# Tuning a Minibinder Against a GYD Domain Protein

The target is a bacterial GYD domain-containing protein.

Target sequence: MIFHITSQHDYESCEGTQEQRGEDVRPRSERQQWVEGNDKVKVIGAYGYQTQHRYYAIVEADDYADVQALFSAAGHIRAGEVEVVPVNDAIAKRKEFGEWGKYPV

Starting binder: GVIRQLEELLARASEAGLSLAELKRLRQEMIDILKANPNSFASPQKFQRAVSQLQNQEIDDAEEEKMFLRAMIQEAMNQISRAARRRARRAAQ

Predicted structure:
């Protein structure tokens, strides 16, 4: 199943903000490791609107709980709000129906 | 409350051997539960997004319907629980 994720960090809870103040935080490379996924969650795409402390991802997984666990381990739940929504793959659907590349035919 | 109703629905949606039609009936039950509790979400927009997706998502496979329905219930429970905690904190101020 494909999931769309929106992760919105609160300014004060974001580790990037805490790092700018000289607070002890995890290394940036460790904080960003979630984009590689794990054995249960395949990260298809990961994107940042970093000036607004907002992140977007498209992932594939069998279980909602595994997706939530990935973002919890990444610290995104503590940093703010994570919304995890199952979505259709519109490109795959259009190819399955034989419609890809044929409009307007 | 609404969380307990959703927990019970999640358990029913997780049973083995449900047909697509049975799962679609459970999806309608979820819609009915949410509509009976419209203020349980953090905002009208979050409520409307959840209900709209439940009403409009087209799925023609029982296993896909089961995975979709279970995920929607779990996300709704998460959002409702978070909103309830925020409202309780504001009321204590």
């Amino acid at each position: 199943m494909i999931f769309h994720i929106t992760s919105q960090h609160d300014y004060e809870s974001c580790e990037g903000t805490q790092e700018q103040r000289g607070e002890d935080v995890r290394p940036r490379s460790e904080r960003q490791q979630w984009v590689e996924g794990n054995d249960k969650v395949k990260v298809i795409g990961a994107y940042g609107y970093q000036t607004q402390h907002r992140y977007y991802a498209i992932v594939e997984a069998d279980d909602y709980a595994d997706v939530q666990a990935l973002f919890s381990a990444a610290g995104h739940i503590r940093a703010g709000e994570v919304e995890v929504v199952p979505v259709n793959d519109a490109i795959a659907k259009r190819k399955e129906f034989g419609e890809w590349g044929k409009y307007p035919v | 409350g609404v969380i307990r109703q959703l927990e019970e629905l999640l358990a029913r949606a997780s049973e083995a051997g449900l047909s697509l039609a049975e799962l679609k009936r459970l999806r309608q039950e979820m819609i009915d539960i949410l509509k009976a509790n419209p203020n349980s979400f953090a905002s009208p927009q979050k409520f409307q997004r959840a209900v709209s997706q439940l009403q409009n998502q087209e799925i023609d496979d029982a296993e896909e319907e089961k995975m979709f329905l279970r995920a929607m219930i779990q996300e709704a429970m998460n959002q409702i629980s978070r909103a309830a905690r925020r409202r309780a904190r504001r009321a204590a101020q």

Every structure and outcome here comes from computer prediction, with nothing measured in a lab.

## Helices 3 and 4 of the binder

Problem: The binder's M67, on helix 4, rests against target M1 and D62. What does the swap M67Y do?

Solution: Predicted affinity decreases sharply. The variant cannot be placed reliably on the target, perhaps because a rigid ring fits poorly where flexible methionine lay. The starting design remains the incumbent, the best so far and the basis for the next step.

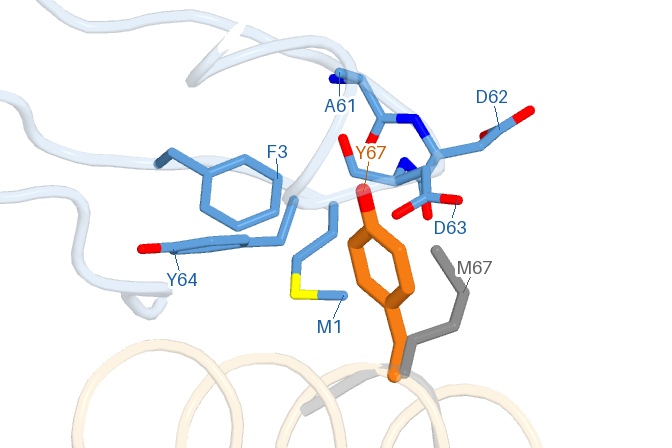
M67Y laid onto the earlier pose, with the old side chain gray, the new one orange, and target residues including M1 and D62 blue. The close-ups each come from a single predicted structure, whose polar contacts are dashed; a bond that most other predictions lack is treated as absent in the text.

Problem: How does the pair N78S and Q79K, further along helix 4, fare?

Solution: It is predicted to be harmless, but brings no gain and is dropped. Position 78 only grazes target Y64 and Q68 either way. K79 trades glutamine's hydrogen bond to target E83 for one to the target's V82 backbone and lies against target E81 and E83, possibly an even exchange.

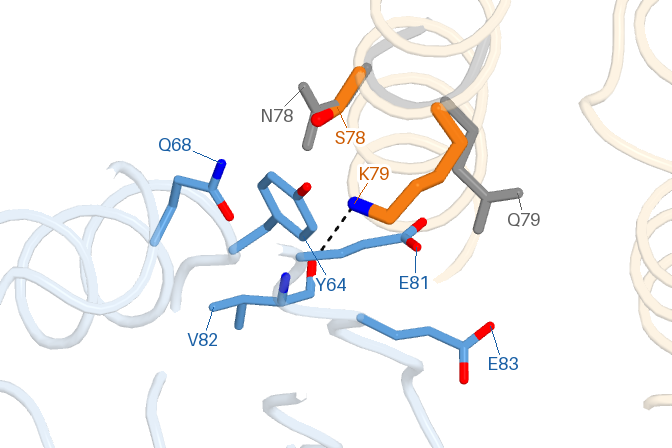
N78S and Q79K beside target Y64, Q68 and E81 to E83.

Problem: Binder F68 leans on target P86, while binder E75 hydrogen-bonds to the target's Y64 and V84 backbone. What follows from F68M with E75D?

Solution: The pair is predicted to be very harmful. No dependable pose remains, and this step alone cannot separate losing the ring from shortening the acid.

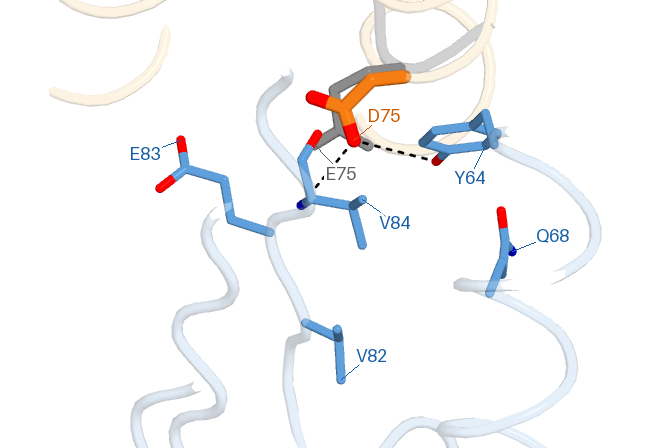
E75D near target Y64, E83 and V84.

Problem: On helix 3, K46 and R49 form salt bridges with target E81 and E83, respectively. What about K46N with R49H?

Solution: Predicted affinity decreases. Neither new side chain keeps a lasting contact, which suggests that this acidic target strand suits long, positive partners.

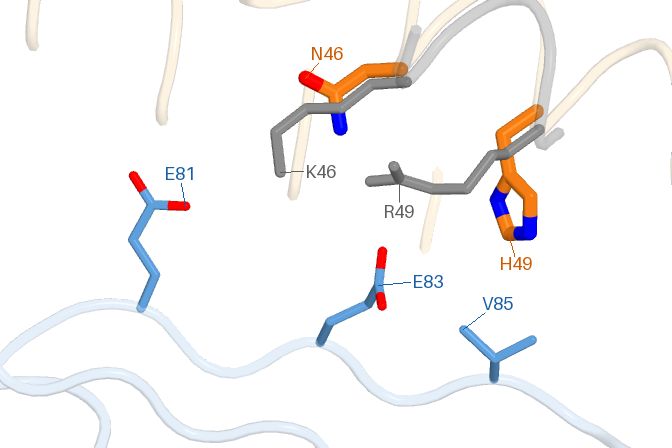
K46N and R49H opposite target E81, E83 and V85.

Problem: What happens with E75D alone?

Solution: Predicted affinity decreases steeply. The binder again lacks a reliable placement, even with F68 intact. Aspartate keeps the charge but is one carbon shorter, so reach may matter here.

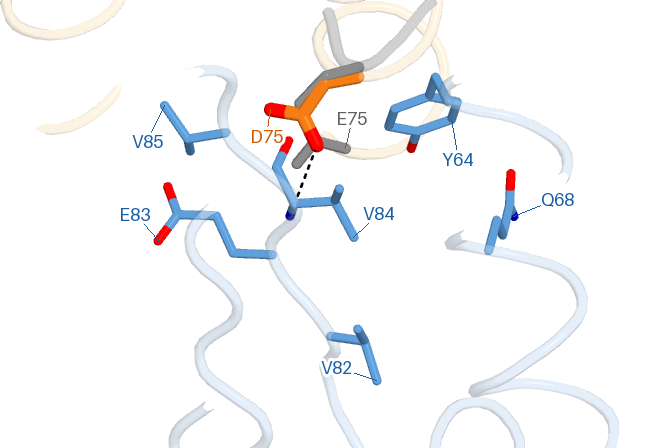
E75D with target Y64 and V82 to V85.

Problem: Leucine has neither charge nor side-chain hydrogen bonds. What does E75L do?

Solution: It is predicted to be harmless, and the incumbent keeps E75. Leucine gives up both hydrogen bonds and settles against target V85. Elsewhere, binder R70 gains a salt bridge to target D63, while binder R49 and Q79 lose their bonds to target E83. Nonpolar contact and relief from that acid's repulsion may offset the losses.

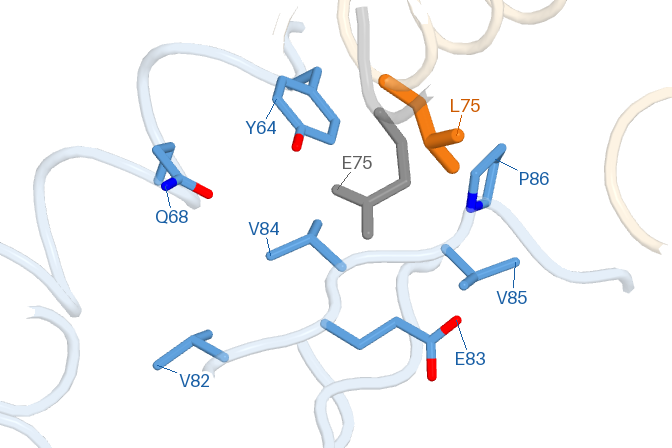
E75L among target Y64, E83, V84 and V85.

## Along helix 4, from target D62 to target E81

Problem: Binder M67 sits by target D62, and binder Q74 by target Y64. How do M67K and Q74M fare together?

Solution: Predicted affinity increases, and this becomes the incumbent. K67 keeps methionine's contacts and adds a salt bridge to target D62, while M74 still lies against target Y64. Salt bridges also appear from binder K46 to target E83 and from binder R70 to target D63. Better charge matching is a plausible cause, though neither swap is tested alone.

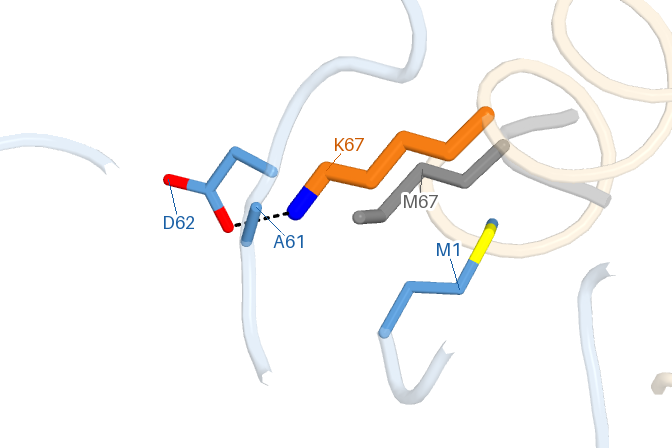
M67K beside target M1, A61 and D62.

Problem: Binder R82 forms a salt bridge with target E81. What does R82N do?

Solution: It is predicted to be helpful and joins K67 and M74 in the incumbent. N82 loses the bridge but still touches target E81. Binder N78 shifts its hydrogen bond from target Y64 to the target's V82 backbone, and binder Q79 comes to rest on target E83. The smaller residue may let the helix sit better along the strand.

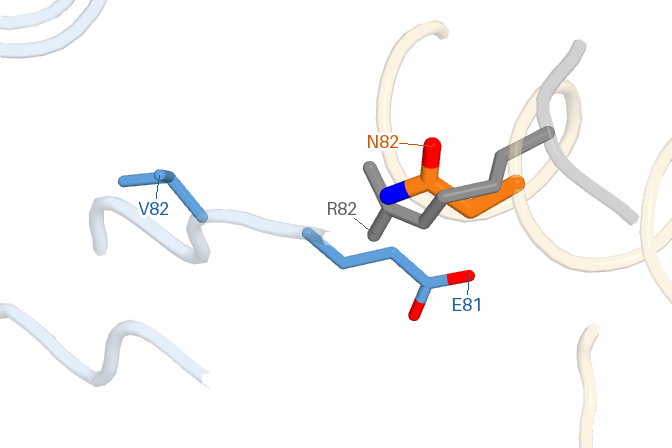
R82N next to target E81 and V82.

Problem: Binder M74 and E75 both touch target Y64. What comes of M74Y with E75K?

Solution: The combination is predicted to be very harmful. With no trustworthy pose to inspect, the cause could be the added ring, the reversed charge or both.

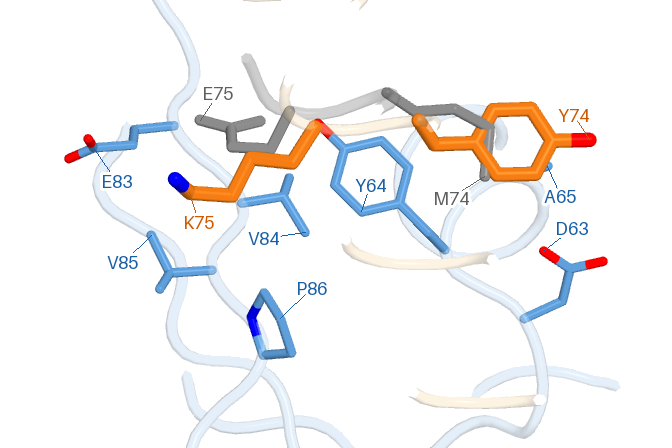
M74Y and E75K around target Y64, E83 and V84.

Problem: Binder R70 pairs with target D63. What is the effect of R70M?

Solution: Predicted affinity decreases greatly. Neutral methionine cannot form the salt bridge and finds no stable contact, while binder Q79 and N82 also lose contacts with the strand. The charge pair probably helps hold the whole helix in place.

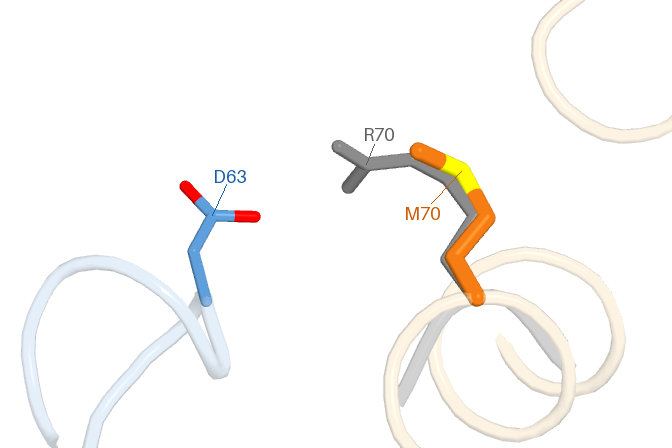
R70M facing target D63.

## The surface around target Y64

Problem: How does the middle of helix 4 respond to E75W?

Solution: The swap is predicted to be very harmful. Tryptophan touches target Y64, V85 and P86 but makes neither of glutamate's hydrogen bonds, and binder F68, A71 and N78 each lose a contact. Since leucine was tolerated in an earlier incumbent, bulk seems a likelier cause than the missing bonds alone.

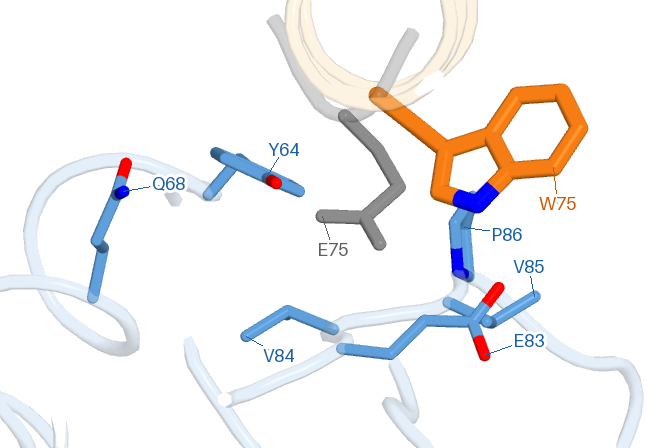
E75W with target Y64, V85 and P86.

Problem: Binder R86, late in helix 4, forms a salt bridge with target E81. What do E75R and R86Y do together?

Solution: Predicted affinity decreases sharply. R75 keeps the hydrogen bond to the target's V84 backbone but not the one to target Y64, and Y86 has no lasting partner. Either loss could contribute.

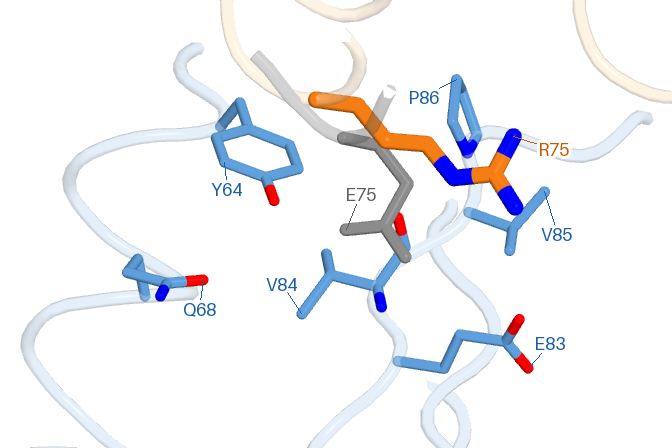
E75R near target Y64, V84 and V85.

Problem: Binder N78 hydrogen-bonds to the target's V82 backbone. What about N78H?

Solution: It is predicted to be harmful. Histidine keeps that bond and adds one to target Q68, but binder Q79 and N82 no longer rest on target E83 and E81. The ring may gain its extra bond at the expense of its neighbors' fit.

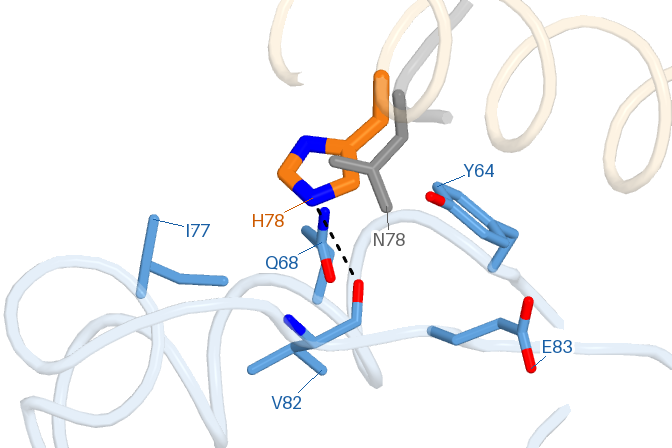
N78H beside target Q68 and V82.

Problem: Binder A71 nestles against target F3 and Y64. What does A71Q do?

Solution: Predicted affinity decreases steeply. No convincing placement emerges, plausibly because this aromatic patch has little room for a longer side chain.

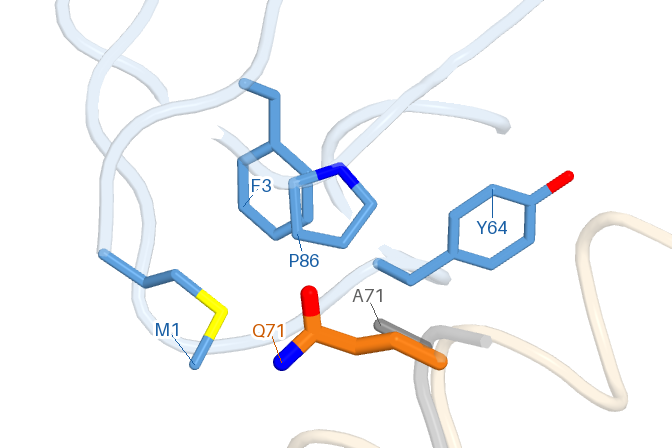
A71Q among target M1, F3, Y64 and P86.

Problem: R70H and N78W put two rings on helix 4. How does the design respond?

Solution: The pair is predicted to be very harmful. W78 spreads over target Y64, Q68 and I77 but loses the backbone hydrogen bond, and H70 loses the bridge to target D63. The earlier R70M result suggests that the latter could suffice, so tryptophan's share is unclear.

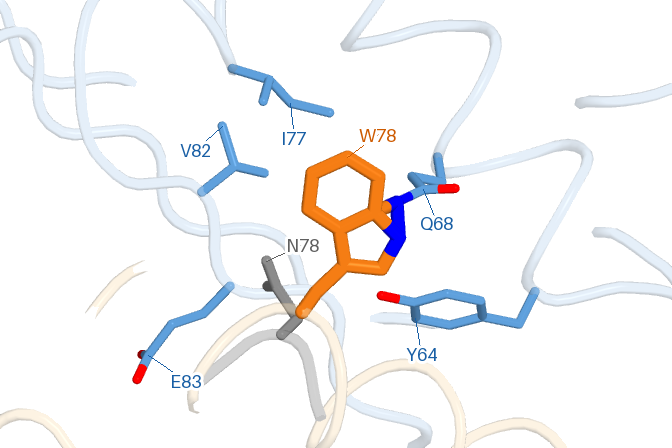
N78W with target Y64, Q68 and I77.

## Across the interface, from loops to strands

Problem: Q57, in a binder loop, hydrogen-bonds to target N88. What follows from Q57R with N78S?

Solution: Predicted affinity decreases greatly. R57 keeps its bond to target N88, but S78 loses the one to the target's V82 backbone. Serine was tolerated alongside Q79K before that bond existed, so it may cost more now, although R57 could also be responsible.

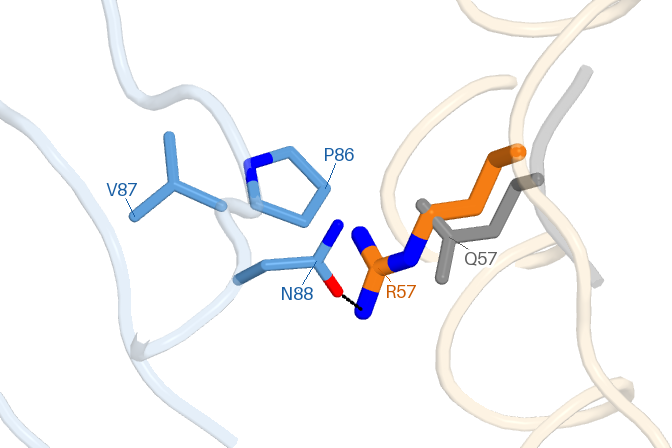
Q57R beside target P86, V87 and N88.

Problem: K67Y changes the partner of target D62, and N82R restores arginine near target E81. What is their joint effect?

Solution: They are predicted to be very harmful. The pose becomes uncertain, as it did with the earlier tyrosine at 67. Tyrosine cannot replace lysine's salt bridge, and N82R undoes a favorable swap, so both may contribute.

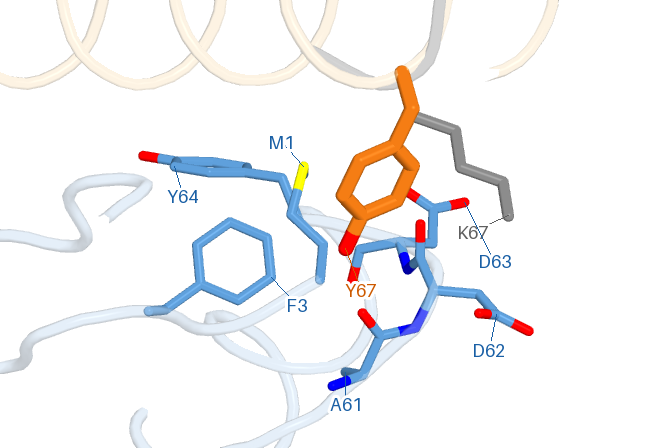
K67Y laid onto the earlier pose, near target M1, D62 and D63.

Problem: What happens when K46R on helix 3 accompanies A71L on helix 4?

Solution: Predicted affinity decreases sharply. R46 bridges both target E81 and E83, but L71 leaves target F3 for target M1 and P86. Binder K67 and R70 lose their salt bridges, and binder Q57 its hydrogen bond. Leucine may wedge that end of the interface apart, which would fit the A71Q result.

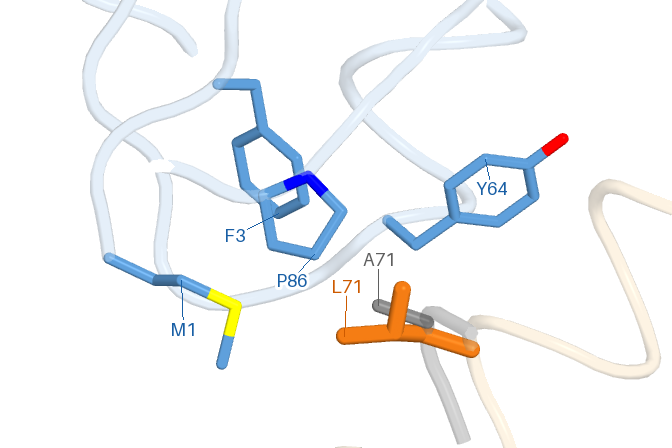
A71L among target M1, F3, Y64 and P86.

Problem: With K67, M74 and N82 now in the binder, what does E75D do?

Solution: It is again predicted to be very harmful. This time aspartate keeps both hydrogen bonds and nearly all of glutamate's other contacts, so the contacts do not explain the size of the drop.

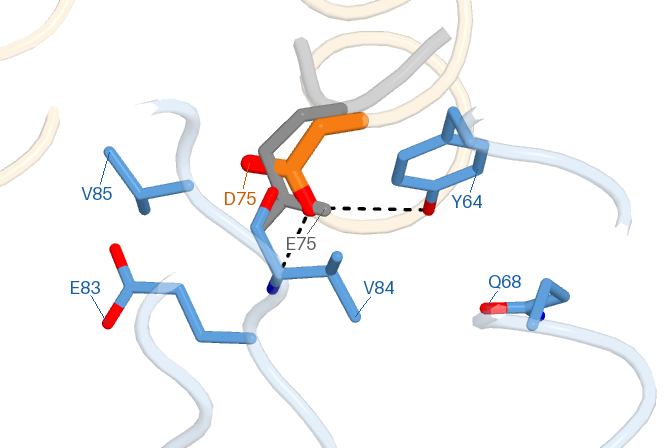
E75D beside target Y64, E83 and V84.

## What the target wants from a binder

The best design carries M67K, Q74M and R82N. Its interface is modelled with confidence, and its predicted affinity is far above that of the start.

Final binder: GVIRQLEELLARASEAGLSLAELKRLRQEMIDILKANPNSFASPQKFQRAVSQLQNQEIDDAEEEKKFLRAMIMEAMNQISNAARRRARRAAQ

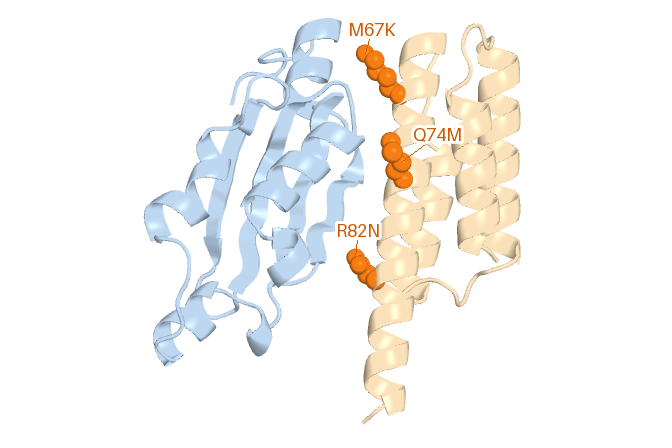
The final complex, with the target pale blue, the binder pale orange, and side chains that differ from the start as orange spheres.

The predictions favor long, positive side chains facing the target's acids: binder K67 and R70 against target D62 and D63, and binder K46 and R86 against target E83 and E81. Position 82 is the exception, where neutral asparagine outperforms a salt-bridging arginine.

Between these charges, they favor a close nonpolar fit, with binder F68 and M72 on target P86, binder M74 on target Y64, and a small alanine at 71. Position 75 suits glutamate, with leucine an even alternative in the starting design. Asparagine at 78 supplies a compact hydrogen bond to the target's backbone.

The predictions argue against tyrosine at 67, losing the charge at 70, larger residues at 71, aspartate or tryptophan at 75, and probably rings at 78. Positive residues at 75 also fare poorly, though they appear only in paired swaps. An added contact seems to be worth little here if it unsettles the contacts around it.